# Tuning a nanobody against a four-helix bundle protein

The target is a four-helix bundle protein from Robertkochia, and the sequence used here may be just one domain of it.

Target sequence: MNHLEIKSFEFSLNIVKFCKGLATEQKEYIISKQLLKSGTAIGANYREAAYAESRADFIHKMCISQKECNETIYWLDILQRSNDYDEEFQKQLKEEATVLMKLISKTILTAKRNRKAQKI

The binder is a 120-residue nanobody (VHH), numbered sequentially along its chain.

Starting nanobody: QVQLQESGGGLVQAGGSLRLSCAASGRTDSLGVMAWFRQTPGKEREFVAAIKLSDGSTLYADSVKGRLTISRGNAKNTVSLQMNVLKPDDTAVYYCAAKDEGFPGWFPYWGQGTQVTVSS

This is the structural model for those sequences.
Amino acid sequence: MNHLEIKSFEFSLNIVKFCKGLATEQKEYIISKQLLKSGTAIGANYREAAYAESRADFIHKMCISQKECNETIYWLDILQRSNDYDEEFQKQLKEEATVLMKLISKTILTAKRNRKAQKI
Amino acid sequence: QVQLQESGGGLVQAGGSLRLSCAASGRTDSLGVMAWFRQTPGKEREFVAAIKLSDGSTLYADSVKGRLTISRGNAKNTVSLQMNVLKPDDTAVYYCAAKDEGFPGWFPYWGQGTQVTVSS
């Protein structure tokens, strides 16, 4: 039902699968660990925001999710230029993270601007 | 435009039970989630439990899992919190909160709170 909820969870699953492969098949333990942490944190922080007590609390938690998404894109950009492991999966993850960044950013903007995000 | 009224608070001995109720009135047609939060003096308000009005699915804070049960009441847009095996640490003002169905953000509607005091 909620696009951001579904997409962030599915992205987390894909990140776990990709990072496991990067670690086990390429023996790349440093970037894979960072990517795993930031990539799964996107959805985790979104989930915490769903139970925020106030608009300000919601925006704060969503900004943390946005920061994690931005960091995730950074690690993927590094990998794209430094490691050819599963290049198609890398491309897929980058596209998914970009969609998430757009959705998260729109959600934050709407929350900052529109006190009727709940109701008019 | 939504008013929430808690009831059922009071003084109870450790190990005892108490049942809180909350009824929503006013413009309630789009309400989708009702929840309980609690606050002890000097601390931030913390999430306790939530229930989706449409299907009865629930979520609990780890600190209360297994002892507190949120359920939909017999009347429309009414929820209760059954509190069992109460501890002094459960002493707090308990607030009912609500938000519209499908709203992914914070809880905009709040009750005035009801005091629960658990004596040792």

The site centers on a helix end (target Tyr46 to Tyr51), the following loop (Ala52 to Ser54) and the start of the next helix (Arg55 and Phe58). At the outset, binder Phe47, Ala50, Leu59 and Phe107 gather around target Tyr51, while binder Phe37 and Trp110 lie against target Glu53.

All structures and binding effects here are predicted by computation, not measured in a laboratory. Each step alters the best design so far, called the parent, and is compared with it.

## 1. Arg27→Trp/Trp106→Glu

Arg27→Trp/Trp106→Glu ranks worse than the parent. In the parent, Arg27 in CDR1 has no lasting contact, whereas Trp106 in CDR3 rests against target Ala52, Ser54, Arg55, Phe58 and Ala111. The variant cannot be placed reliably on the target. Trading a broad ring for a small, charged side chain is the likelier cause, though the two changes are not separated.

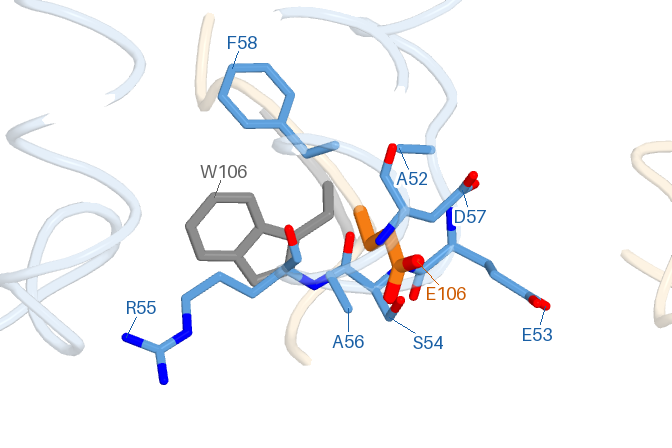
Trp106→Glu laid onto the parent's pose near target Ala52, Arg55 and Phe58, with the old side chain gray, the new one orange and target residues blue. Only one of the repeated predictions is pictured each time, with dashes for its possible hydrogen bonds; the description keeps to bonds found in a majority of the models.

## 2. Lys99→Val/Tyr109→Gln

The CDR3 pair Lys99→Val/Tyr109→Gln is expected to hurt binding. Lys99 donates a hydrogen bond to the backbone of target Ala50, which a valine side chain cannot do. Tyr109 has no regular partner on the target. The variant's position is uncertain, and either change could be responsible.

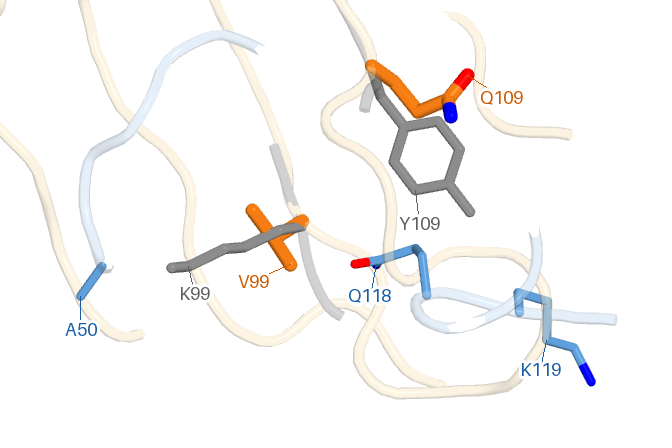
Lys99→Val/Tyr109→Gln overlaid on the parent's pose, with target Ala50, Gln118 and Lys119.

## 3. Phe107→Gln

With Phe107→Gln, predicted affinity decreases. This CDR3 phenylalanine lies against target Tyr51, and its backbone hydrogen-bonds to that of target Ala52. Glutamine could in principle keep the backbone bond, yet no dependable binding arrangement emerges. The ring may be what holds this stretch in place.

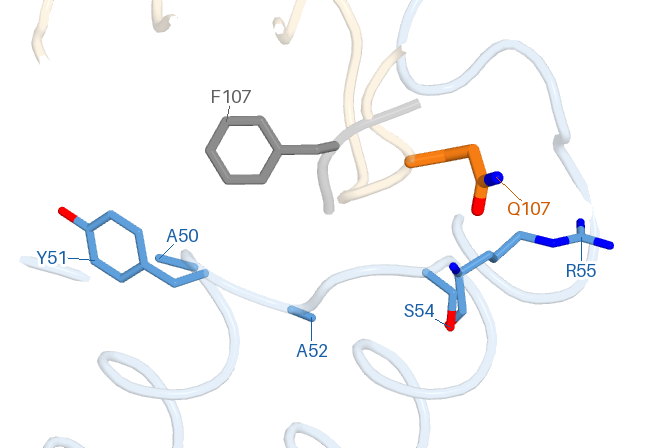
Phe107→Gln overlaid on the parent's pose, beside target Tyr51 and Ala52.

## 4. Asp100→Ser

Asp100→Ser makes the nanobody less likely to bind, by the model. Asp100 in CDR3 has no persistent contact with the target, yet the serine variant's placement is unreliable. Contacts do not explain this, though aspartate may help shape the loop.

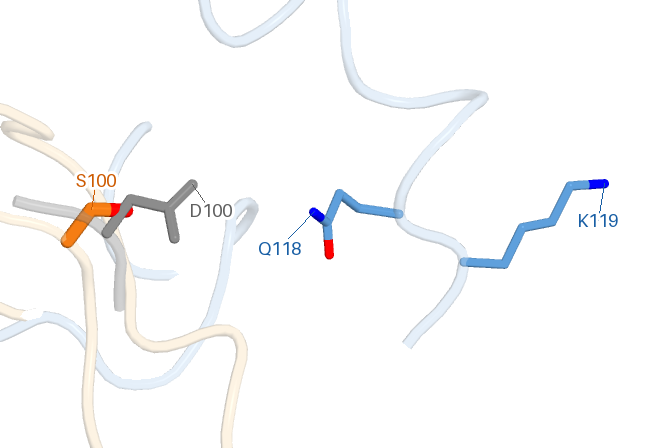
Asp100→Ser, shown with target Gln118 and Lys119.

## 5. Phe103→Trp/Phe107→Ile

Phe103→Trp/Phe107→Ile is predicted to be harmful. The first change enlarges a CDR3 ring that has no stable hold on the target, and the second removes the ring next to target Tyr51. The modelled complex becomes uncertain, and this step alone cannot divide the blame.

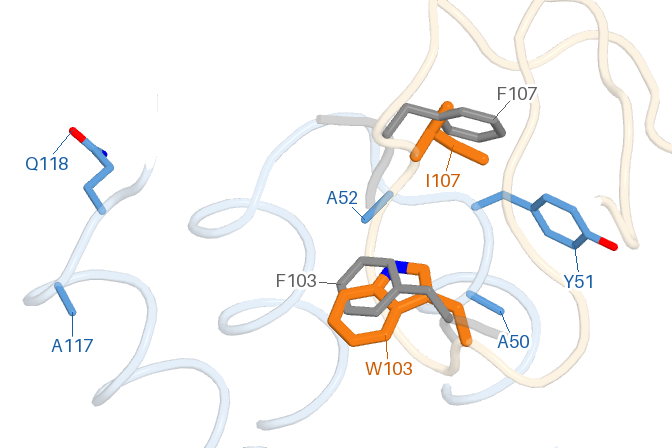
Phe103→Trp/Phe107→Ile, with target Ala50, Tyr51, Ala52, Ala117 and Gln118.

## 6. Tyr109→Leu

The Tyr109→Leu variant ranks worse. Although Tyr109 does not consistently touch the target, replacing it leaves no convincing fit. No lost contact accounts for that. It does caution against blaming step 2 entirely on Lys99→Val, since position 109 is sensitive by itself.

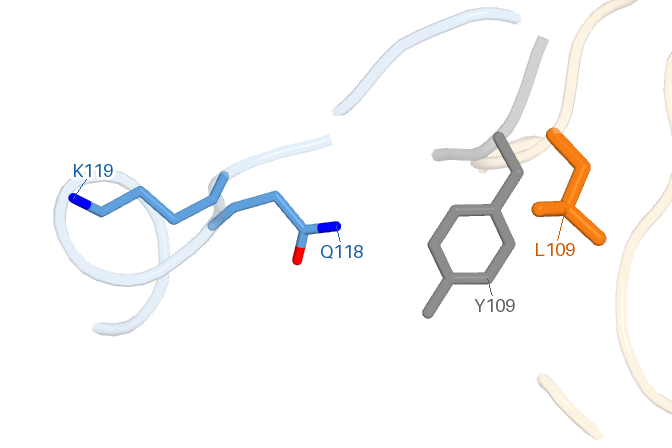
Tyr109→Leu, shown with target Gln118 and Lys119.

## 7. Phe107→Ile

On its own, Phe107→Ile lowers predicted affinity, so it could be enough to explain step 5. The contacts with target Tyr51 and Ala52 can no longer be assigned with confidence. Isoleucine is hydrophobic but branched and lacks a flat face, which suggests that shape matters here as well as hydrophobicity.

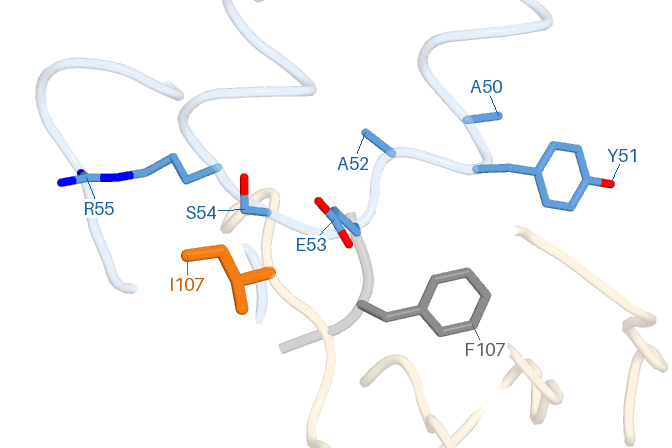
Phe107→Ile overlaid on the parent's pose, alongside target Ala50 to Arg55.

## 8. Phe103→Glu

Phe103→Glu is expected to hurt binding. It puts a negative charge in place of a ring with no steady partner on the target, and the variant finds no well-defined position. The contacts offer no explanation. The starting design is still the parent.

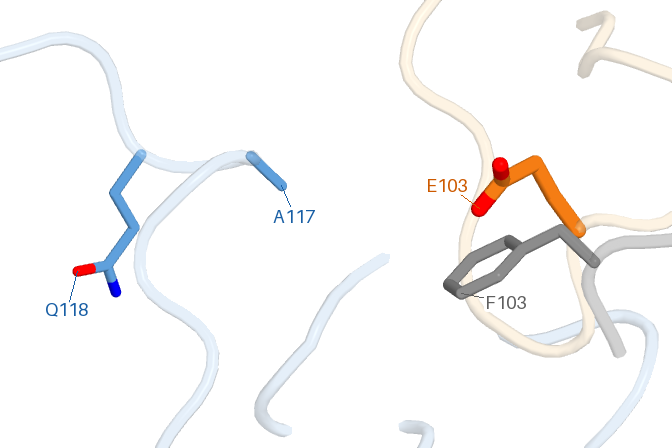
Phe103→Glu, shown with target Ala117 and Gln118.

## 9. Pro104→Tyr/Pro108→Tyr

With Pro104→Tyr/Pro108→Tyr, both in CDR3, predicted affinity increases greatly. Pro104 only grazes target Asn2, Tyr46, Ala49, Ala50 and Phe58. Tyr104 settles against target Tyr46 and Ala50 and forms a hydrogen bond to the Tyr46 backbone. Position 108 stays peripheral, brushing target Gln118 as proline and Lys119 and Ile120 as tyrosine.

Tyrosine offers both a ring and a hydroxyl, which seems to suit a helix end with nonpolar surface and accessible backbone. The contacts point to position 104, but the changes come together, and losing either proline may also let the loop adjust. Both are carried forward in the new parent.

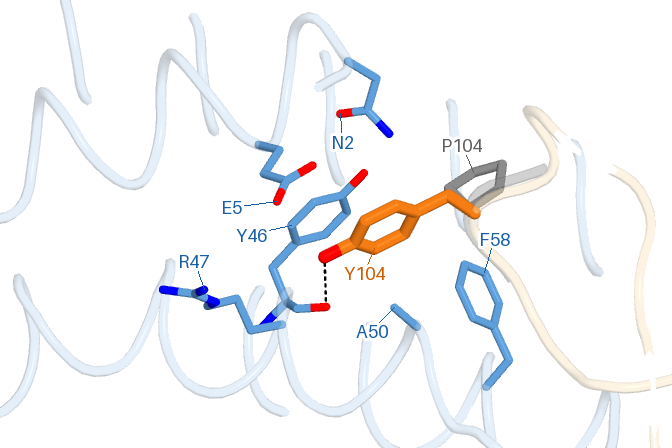
Pro104→Tyr, with target Asn2, Glu5, Tyr46, Arg47, Ala50 and Phe58.

## 10. Lys52→His

Lys52→His in CDR2 is predicted to be helpful. The lysine makes no lasting contact, while the histidine hydrogen-bonds to target Tyr51. Shorter and less flexible, histidine probably presents its polar group more consistently to a tyrosine that the binder already surrounds. His52 joins the parent.

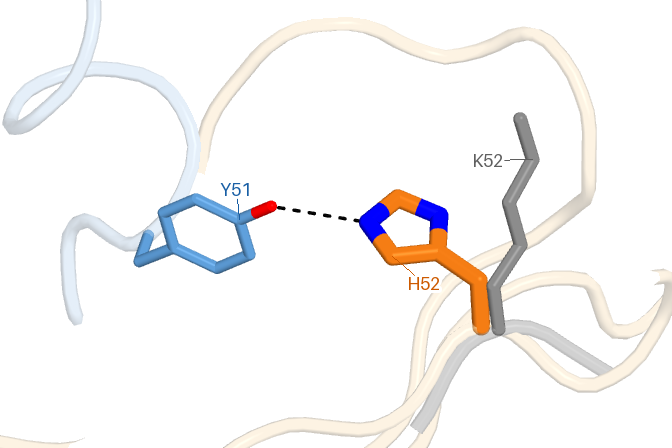
Binder Lys52→His beside target Tyr51.

## 11. Tyr104→Phe/Phe107→Leu

Tyr104→Phe/Phe107→Leu ranks far worse. In this parent, Tyr104 lies against target Tyr46, Ala50 and Phe58 and hydrogen-bonds to the Tyr46 backbone. Phenylalanine lacks its hydroxyl, and leucine at 107 removes the ring beside target Tyr51. The variant has no trustworthy placement. Because other replacements of Phe107 are already unfavorable, the value of the hydroxyl cannot be read from this result.

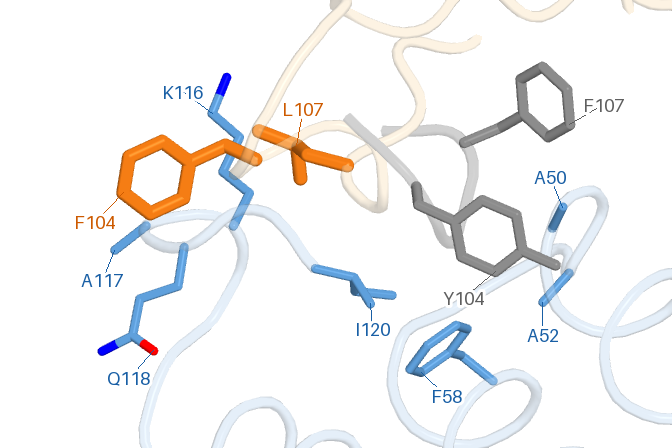
Tyr104→Phe/Phe107→Leu overlaid on the parent's pose, with target Ala50, Ala52 and Phe58 among the residues drawn.

## 12. Phe107→Gly

After Phe107→Gly, the nanobody is much less likely to bind, by the model. Glycine leaves no side chain to meet target Tyr51 and loosens the backbone that pairs with target Ala52. The complex is poorly defined. Together with glutamine and isoleucine, this suggests a need for the aromatic ring.

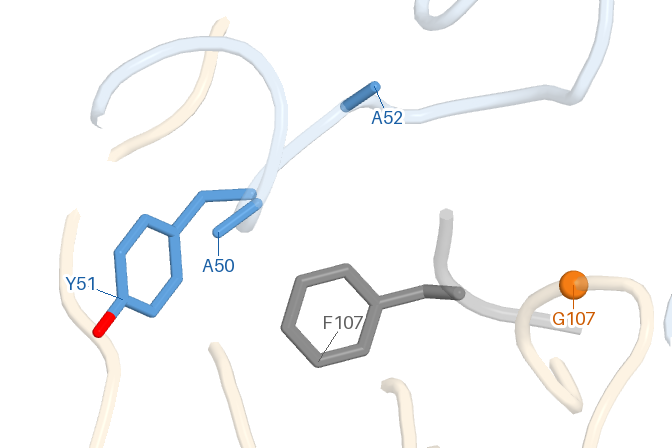
Phe107→Gly overlaid on the parent's pose, near target Ala50, Tyr51 and Ala52.

## 13. Gly105→Trp

Gly105→Trp is expected to hurt binding badly. This CDR3 glycine skims target Ala49, Ala50, Tyr51, Ala52 and Phe58, and with tryptophan there the model cannot settle on a binding mode. Light contact need not mean spare room, since the loop may pass too close to admit a side chain.

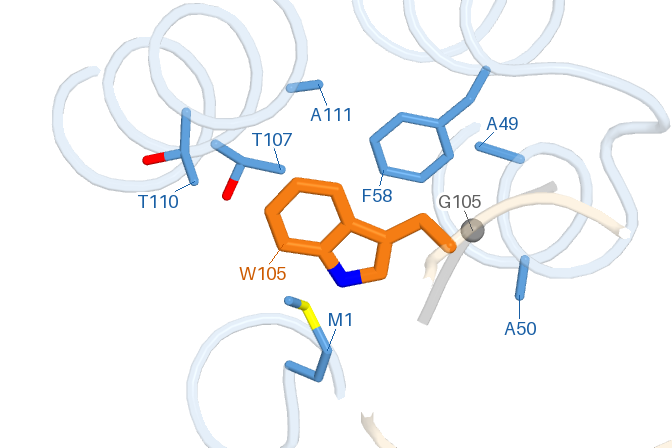
Gly105→Trp, with target Ala49, Ala50, Phe58, Thr107, Thr110 and Ala111.

## 14. Tyr104→Leu

Tyr104→Leu ranks worse than the parent. Leucine leans on target Asn2, giving up the hydrogen bond to the Tyr46 backbone and the packing against Tyr46, Ala50 and Phe58. This single change shows that the model values Tyr104 itself, though it does not separate the ring's contribution from the hydroxyl's.

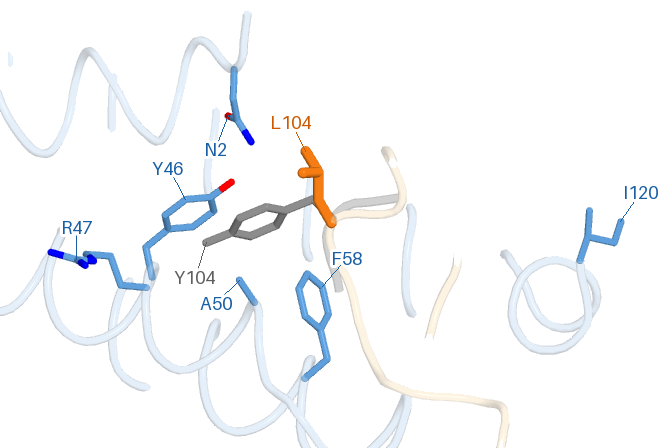
Tyr104→Leu, with target Asn2, Tyr46, Arg47, Ala50 and Phe58.

## 15. Gly105→Val

Predicted affinity decreases sharply with Gly105→Val. Valine is much smaller than tryptophan, yet glycine's close approach to target Ala49 through Ala52 again gives way to an uncertain complex. Either the space is very tight, or the loop needs a backbone conformation that glycine adopts most easily.

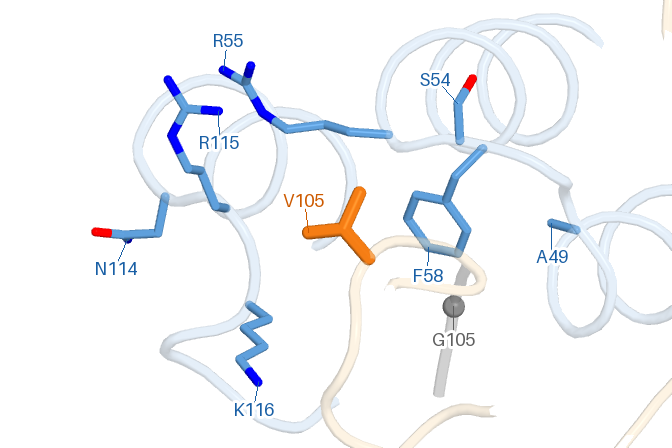
Gly105→Val overlaid on the parent's pose, near target Ala49, Ser54, Arg55 and Phe58.

## 16. Trp106→Tyr

Trp106→Tyr is predicted to be very harmful. In this parent, the tryptophan spans target Ala52, Ser54, Arg55 and Phe58, and the tyrosine variant cannot be positioned with confidence. Aromatic character alone seems insufficient. The larger double ring probably covers this patch in a way that neither tyrosine nor the glutamate of step 1 can.

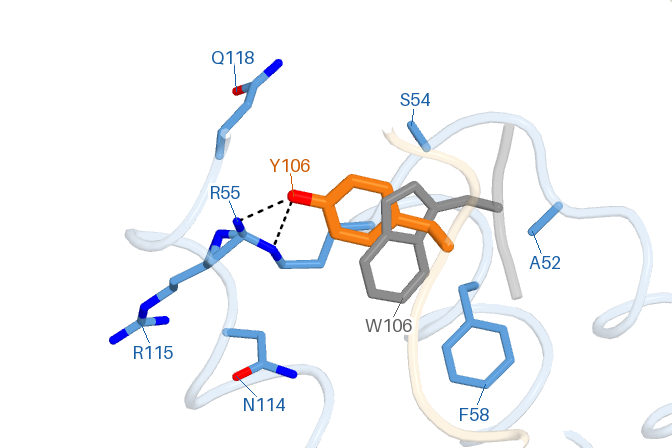
Trp106→Tyr, with target Ala52, Ser54, Arg55, Phe58 and Asn114.

## 17. Leu59→Tyr

Leu59→Tyr in CDR2 ranks better. Leucine touches only target Tyr51, whereas tyrosine keeps that contact and also reaches target Arg47. Its longer, flat side chain plausibly suits both an aromatic neighbor and an arginine, which often lies along a ring face. The change is kept.

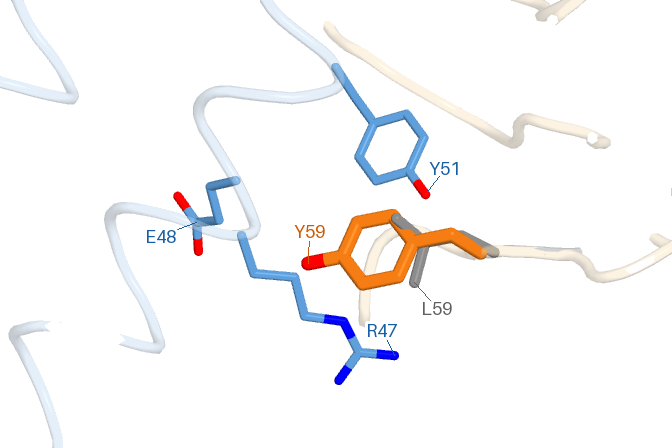
Leu59→Tyr beside target Arg47, Glu48 and Tyr51.

## The resulting design

The best design overall carries Lys52→His/Leu59→Tyr/Pro104→Tyr/Pro108→Tyr. It ranks far better than the starting nanobody, and its interface is predicted with confidence.

Final nanobody: QVQLQESGGGLVQAGGSLRLSCAASGRTDSLGVMAWFRQTPGKEREFVAAIHLSDGSTYYADSVKGRLTISRGNAKNTVSLQMNVLKPDDTAVYYCAAKDEGFYGWFYYWGQGTQVTVSS

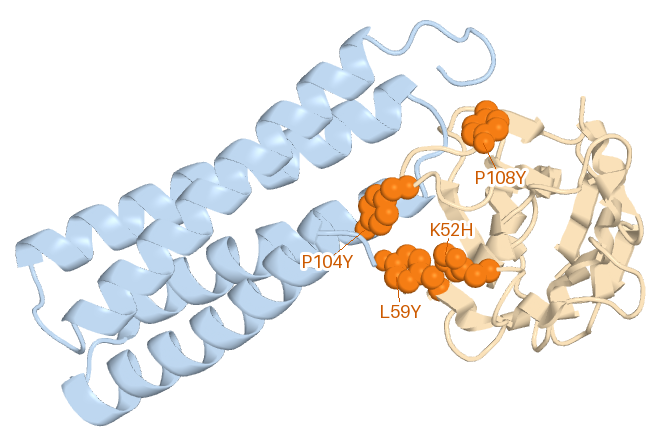
The whole final complex, with the target pale blue, the binder pale orange and the side chains that differ from the start as orange spheres.

## What this target wants from a binder

The predictions favor enclosing target Tyr51. Binder Phe47, Ala50, Tyr59 and Phe107 supply the packing, and His52 adds a hydrogen bond. Tyrosine is preferred to leucine at 59, where it extends to target Arg47.

In CDR3, they favor a ring with a hydrogen-bond donor at 104, glycine at 105, tryptophan for the patch around target Arg55 and Phe58, and phenylalanine at 107. This loop also engages the target's backbone, with binder Lys99, Tyr104 and Phe107 bonding to target Ala50, Tyr46 and Ala52, respectively. Tyr108 is retained, but its own contribution is unknown.

In the framework, binder Phe37 and Trp110 flank target Glu53, and the unchanged Arg45 forms a salt bridge with it in the final model. These positions are not varied, so their importance is inferred from contacts alone.

The predictions argue against adding bulk at binder position 105, shrinking Trp106, or removing the rings at 104 and 107. They also discourage treating Asp100, Phe103 and Tyr109 as free positions, since every replacement tried there ranks worse even though none of them holds a steady contact with the target.